A nanobody against a fungal 4'-phosphopantetheinyl transferase

An arginine just past the end of a strand was the most distinctive residue of this site, facing both an aspartate and a lysine of the starting nanobody. It belonged to the target, a 4'-phosphopantetheinyl transferase from Agaricomycetes.

Target: MIHGLGTDIVRLSRIVGIVERRGIDSFAKKILSTEELPHFQATPHTKALRVRFLAVRWAVKEAAYKALYPTLKPTWGDLTFYPLHALHTGSKPQLVLRTEDAGEFGELHSSVSHDGDYVLASVIATKKPS

Starting nanobody: QVQLQESGGGLVQPGGSLRLSCAASGSISNVLGMGWYRQTPGNQRELVATITIDGSTYYADSLKGRFTISRENAENTVYLQMNSLKPEDTAIYYCKYGILIRISFMYDYWGQGTQVTVSS

Predicted complex (target, then binder):
């Protein structure tokens, strides 16, 4: 049973603008979890790949918030989107929420699509089985 | 059920070293990350270091390279090597494991803490 659904679409150029104005490390610290941040900081990648890493997490976390609100109100840092390595692009994505109480939610299912300058994310929150 | 036990704390002189260990008892799976935190009386626990299951590490800026977090590849045991210890490092040190629950949620589990005291 679906308990919540959220979607978000973001332009890569919007993320580029934020990064250029605020700095990529400052922006990353705002939206990445403690599990994501050291991986992002330690792994050398092109600026384009680092921007996409951030844009994907932005879109997924916005979608997740919409799927969980108002029952849960996750912060940016509460959510981690796997895989953390760009080299594992073929792996099934997994969204994980750090919380003290998942309540009636069973699982989070996510999907991300890219086309040109756009990133689209969808998140479904299921109800815990009775 | 996850139970965590820290060891390796104690009294040490300034400039000395200690190695903390944290081992999980019982059957555990789905560990996503591990970390060390410390707490002095009257203050909130503060991050010392974290390590992900894939080996990526993160350190609080205040440690300036004196501490190293590591883990056993085949076991869910995390270590904190503390070198060049100073009196301000005196605290209770806690380990934390992040455990995946219902595929999509991470619950934090904390050890009971081990005292580290740095004094002459």
């Amino acid at each position: 049973m679906i308990h919540g659904l959220g979607t978000d679409i973001v332009r890569l150029s919007r993320i580029v603008g934020i990064v250029e104005r605020r700095g990529i490390d400052s922006f990353a610290k705002k939206i990445l979890s403690t599990e994501e941040l050291p991986h992002f900081q330690a792994t050398p990648h092109t600026k384009a790949l680092r921007v996409r890493f951030l844009a994907v997490r932005w879109a997924v976390k916005e979608a997740a918030y919409k799927a969980l609100y108002p029952t849960l109100k996750p912060t940016w840092g509460d959510l981690t989107f796997y895989p953390l390595h760009a080299l594992h692009t073929g792996s099934k994505p997994q969204l994980v929420l750090r919380t003290e109480d998942a309540g009636e939610f069973g699982e989070l299912h996510s999907s991300v699509s890219h086309d040109g300058d756009y990133v689209l994310a969808s998140v479904i929150a299921t109800k815990k089985p009775s | 059920q996850v139970q965590l036990q820290e060891s390796g704390g104690g009294l040490v002189q300034p400039g000395g070293s200690l190695r903390l260990s944290c081992a999980a008892s019982g059957s555990i799976s789905n560990v996503l990350g591990m970390g060390w935190y410390r707490q002095t009386p009257g203050n909130q626990r503060e991050l010392v270091a974290t390590i992900t299951i894939d080996g990526s590490t993160y350190y609080a800026d205040s440690l300036k390279g004196r501490f190293t977090i590591s883990r056993e590849n085949a076991e869910n045991t995390v270590y904190l090597q503390m070198n060049s210890l100073k009196p301000e490092d005196t605290a209770i040190y806690y380990c934390k494991y992040g455990i995946l629950i219902r595929i999509s949620f991470m619950y934090d589990y904390w050890g009971q803490g081990t005292q580290v005291t740095v004094s002459s």

The arginine was the target's R98. The binder's CDR3 ran along the adjoining strand, pairing backbones with target L97 and T99, while CDR2 lay against the helix bearing target L37 and P38. Numbering is sequential along each chain, not an antibody scheme. All structures and effects on binding were computed, not measured. Each variant was compared with its parent, the best design up to that point, and every mutation was in the binder.

The binder bearing L32->F + S56->V + Y107->R was predicted to far outperform the starting design. In CDR1, L32 had touched only target V96, whereas phenylalanine also reached E35, T80, Y82 and L84. In CDR2, serine had grazed target H39, and valine packed against both P38 and H39. In CDR3, arginine traded tyrosine's contacts with target T99 and A102 for a salt bridge to E100. Broader packing and charge pairing could both have helped. This variant became the parent.

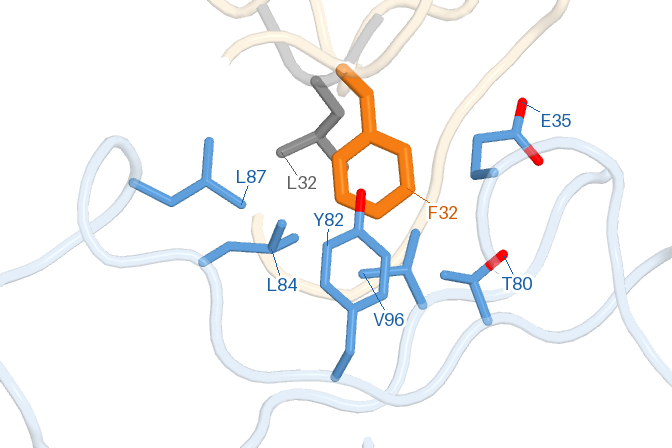
L32->F near target E35, T80, Y82 and V96, with the old side chain gray, the new one orange and target residues blue. Only one of the repeated predictions is pictured each time, with dashes for its possible hydrogen bonds; some don't hold up in repeat predictions, and the text doesn't count them.

With D54->R + R102->L + S104->Y, predicted affinity fell sharply. Each mutation removed a hydrogen bond to the target: position 54 to H39, 102 to the F105 backbone, and 104 to the L108 backbone. Leucine ended a like-charge encounter with target K128, but the lost bonds apparently mattered more.

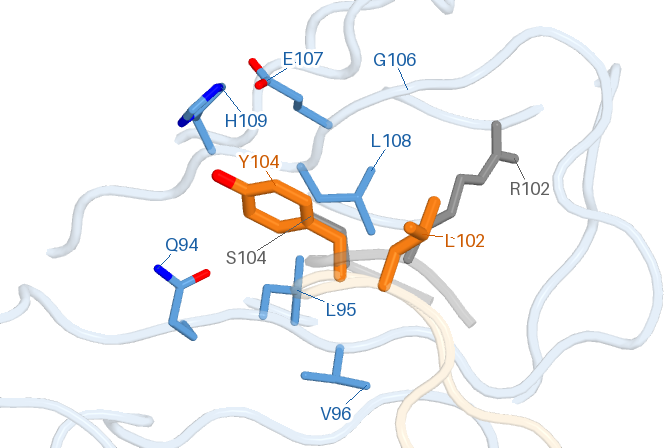
S104->Y and R102->L near target V96, E107 and L108.

Introduced into the parent, V56->A + I103->P + R107->Y was a setback for modelled binding. Alanine no longer reached target P38 or H39, and tyrosine could not form the salt bridge to E100, though proline still touched E107. The pose shifted, and binder F32 lost part of its packing.

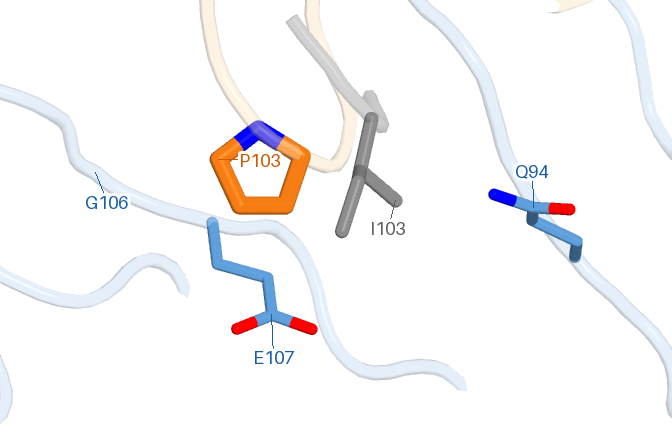
I103->P near target Q94, G106 and E107.

Y58->Q was expected to weaken the complex greatly. This CDR2 tyrosine had covered target L37, P38 and Q41, while glutamine kept only P38, and binder F32 lost contacts too. A broad ring probably suited this helical surface better than a flexible amide.

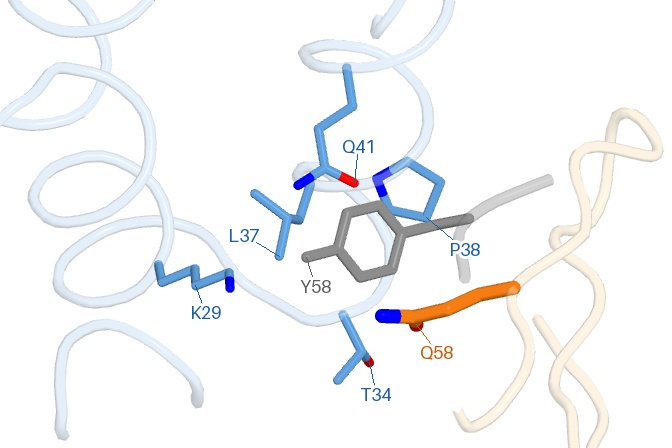
Y58->Q near target L37, P38 and Q41.

For D54->T + V56->A + L100->F, the prediction was much reduced binding. Both CDR2 positions let go of the target helix, losing the hydrogen bond to H39 and the packing on P38 and H39. In CDR3, phenylalanine merely matched leucine's contact with target V96, and the binder settled into a different pose.

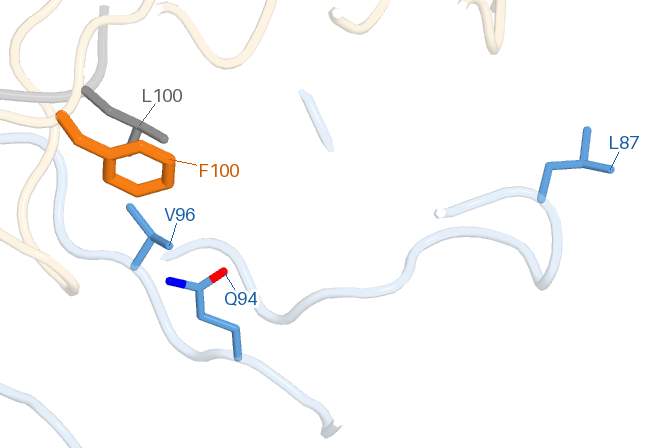
L100->F near target L87, Q94 and V96.

F32->D + Y58->S rendered the modelled binder far less sticky. No reliable pose emerged, so new contacts could not be read. Two well-packed rings had been removed, and an acid near target E35 and V96 was plausibly a poor fit.

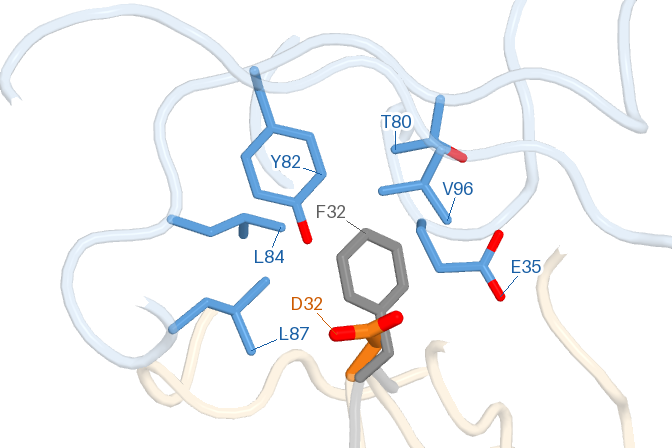
F32->D near target E35, Y82 and V96, with the variant laid onto the parent's pose.

The binder bearing S104->N outperformed the parent in the prediction. Asparagine kept serine's backbone pairing with target L97, its packing on E107 and L108, and its hydrogen bond to the L108 backbone. It added a bond to the backbone of target L95, suggesting that a short amide could bridge the two strands. This variant became the parent.

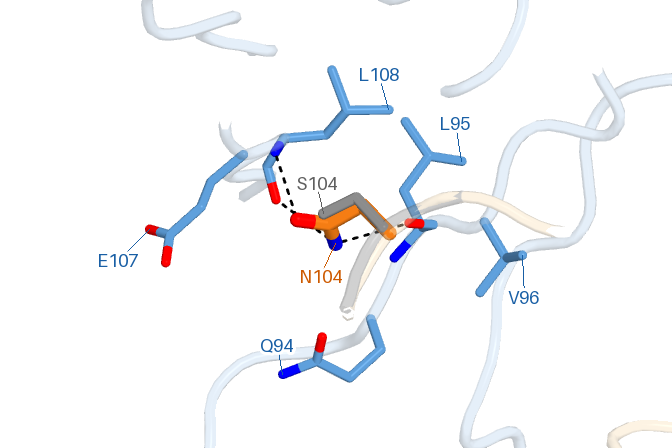
S104->N near target L95, E107 and L108.

With R107->Y, computed affinity dropped steeply. Arginine had held target E100 by a salt bridge and a bond to its backbone. Tyrosine only rested against it, and the pose moved. This lone reversal suggested that the arginine had contributed to the first variant's gain.

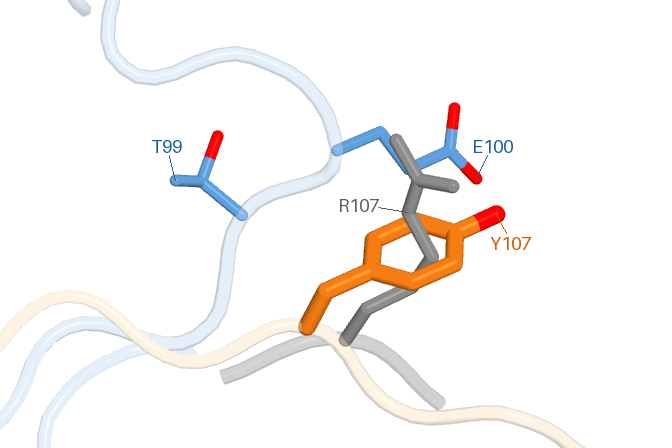
R107->Y near target T99 and E100.

Y58->G was a major setback for predicted binding. Without a side chain, the position lost target L37 and Q41 and scarcely met P38, and binder T50 and T52 also lost contacts. As with glutamine, the missing ring seemed to leave CDR2 poorly supported.

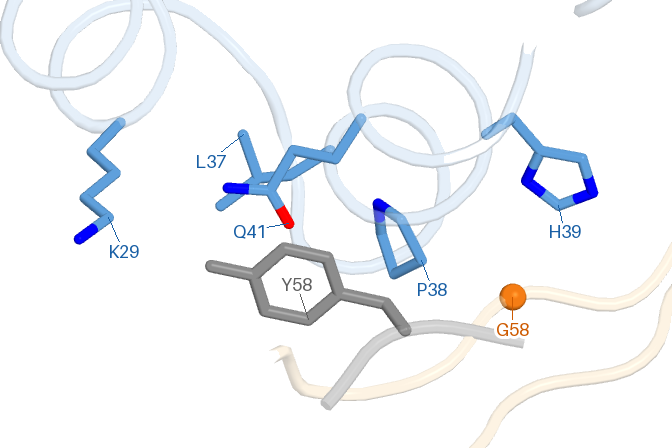
Y58->G near target L37, P38 and Q41.

I53->L + D54->E + F105->W was expected to weaken the complex. Position 53 stayed clear of the target, while glutamate bonded to target H85 instead of H39, and binder V56 lost H39 too. Tryptophan kept phenylalanine's contacts in CDR3 and added target L72, T99 and the G106 backbone. Loosening at H39 may have offset this, but the mutations were not separated.

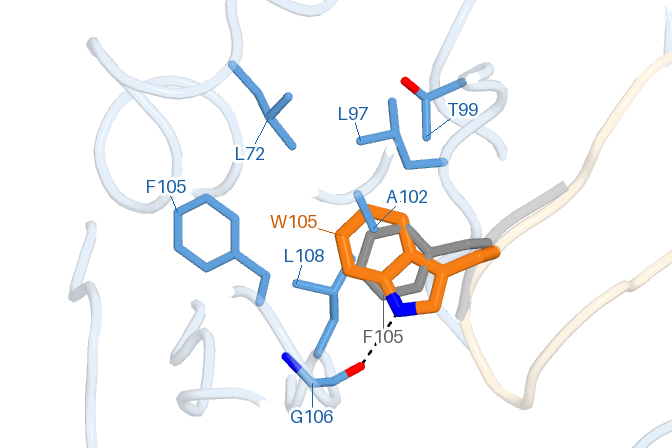
F105->W near target L72, L97, A102 and L108.

The call for T52->R + Y59->D was much poorer predicted binding. Threonine had sat against target P38 and H39, whereas arginine only brushed Y82, S91 and Q94 in an altered pose. Aspartate lost tyrosine's faint contact with target Q41. The long arginine may not have fitted against the helix.

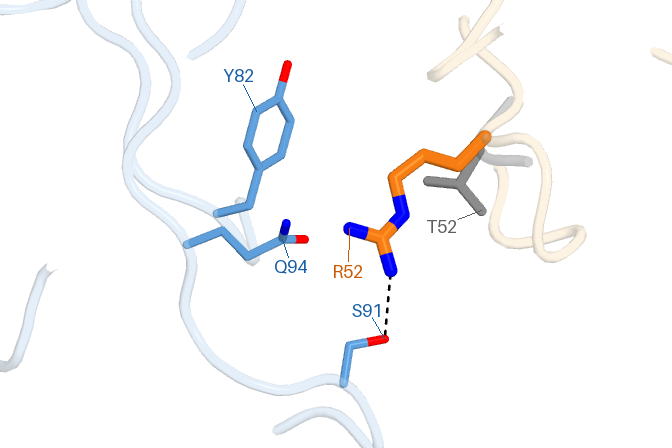
T52->R near target Y82, S91 and Q94, with the parent laid onto the variant's pose.

L100->Y + N104->Q left the binder far less sticky in the model. Tyrosine lost leucine's contact with target V96, and the pose changed. Glutamine kept the backbone pairing with target L97 but neither bond to L95 or L108, perhaps because its extra carbon misplaced the amide.

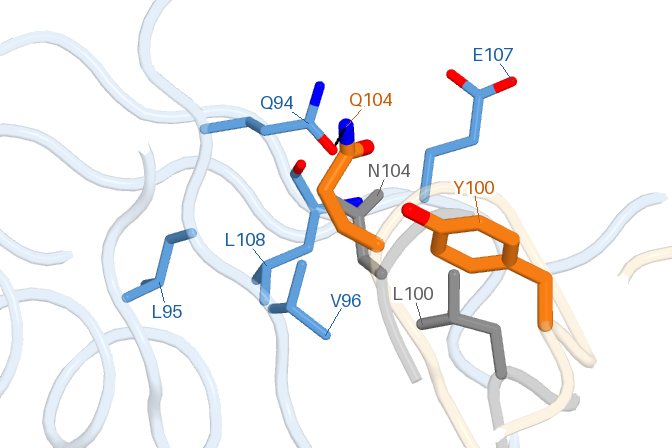
N104->Q and L100->Y near target L95, V96 and L108.

The binder bearing I53->L + V56->I + N104->Y was predicted to fall far short of the parent. Leucine just grazed target Y82, and isoleucine kept P38 but lost H39. Tyrosine still packed against target E107 and L108, but without asparagine's bonds to the L95 and L108 backbones, a likely source of the decline.

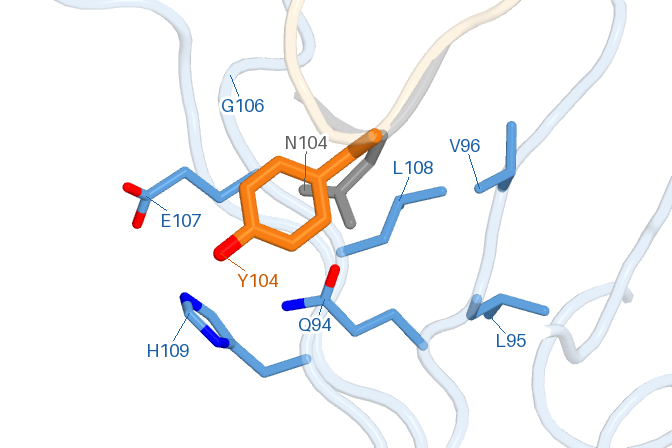
N104->Y near target L95, E107 and L108.

With D108->E, predicted affinity fell substantially. Both acids formed a salt bridge from CDR3 to target R98 and lay near E35, so local contacts did not explain the result. Farther away, binder T50, T52 and Y58 lost contacts, hinting that the longer side chain altered the seating.

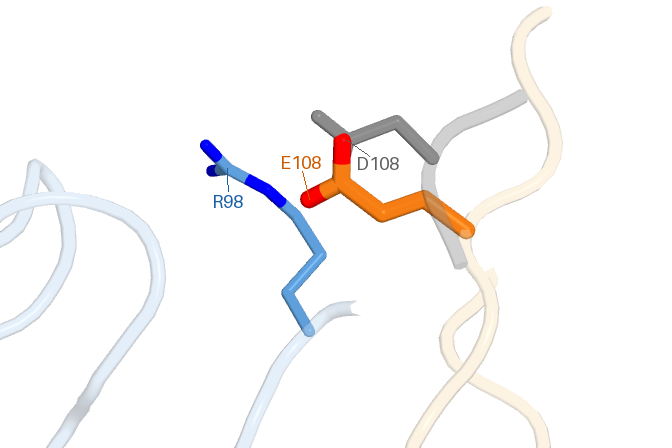
D108->E near target R98.

Introduced together, D54->L + I103->L + N104->L dealt a large setback to modelled binding. No dependable pose was found. Isoleucine had made only light contacts, but leucine side chains could not supply the hydrogen bonds from position 54 to target H39 or from 104 to L95 and L108.

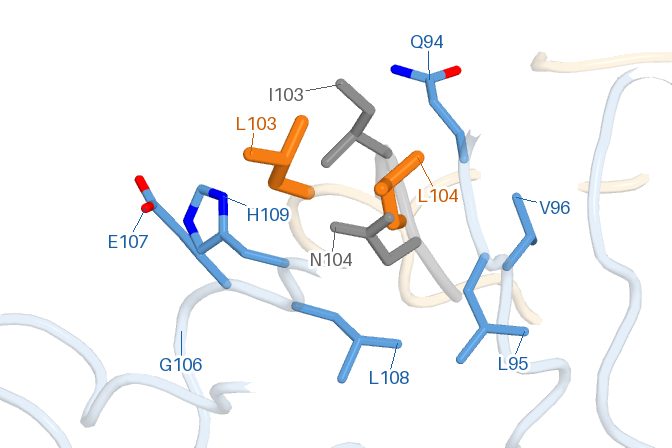
N104->L and I103->L near target L95, V96, E107 and L108.

G98->A + I101->Y was expected to strengthen the complex. Neither CDR3 position had made steady contact before. Alanine lightly touched target E35 and R98, while tyrosine packed against T99 and hydrogen-bonded to the backbones of T99 and A102. Binder T50 lost its bond to target T34. Tyrosine seemed the likelier contributor, though it was not tested alone. Both mutations were kept.

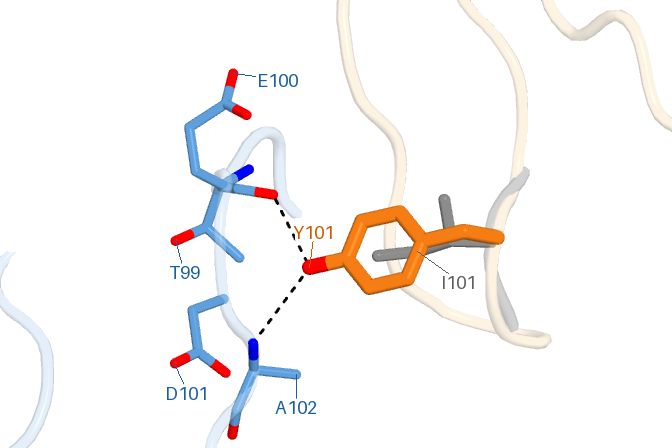
I101->Y near target T99, E100 and A102.

That variant was the best overall, with a confidently modelled interface and far better predicted binding than the start. It carried L32->F + S56->V + G98->A + I101->Y + S104->N + Y107->R.

Final nanobody: QVQLQESGGGLVQPGGSLRLSCAASGSISNVFGMGWYRQTPGNQRELVATITIDGVTYYADSLKGRFTISRENAENTVYLQMNSLKPEDTAIYYCKYAILYRINFMRDYWGQGTQVTVSS

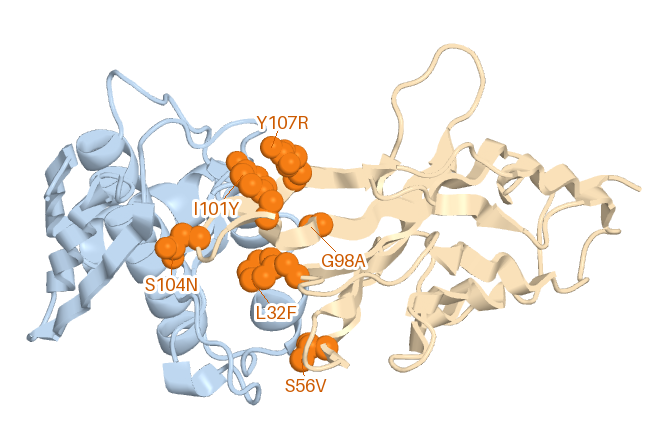
The final complex, with the target pale blue, the binder pale orange and side chains differing from the start as orange spheres.

The predictions favored a CDR3 paired with the target backbone at L97 and T99, with side chains that bonded to nearby backbone groups: asparagine at binder position 104, tyrosine at 101 and arginine at 102. They favored opposite charges for the target loop, with binder R107 on target E100 and the short D108 on target R98. Packing came from binder F32 over target T80, Y82 and V96, binder L100 on V96, and binder F105 among L97, A102 and L108. The target helix was best served by tyrosine at binder position 58, with the compact T52 and V56 alongside and D54 bonded to target H39.

The clearest things to avoid, each predicted from a single mutation, were losing the ring at binder position 58, returning 107 to tyrosine and lengthening the acid at 108. Longer or nonpolar replacements for asparagine at 104, and any replacement at 54, also fared poorly in the models, though only in combination with other mutations.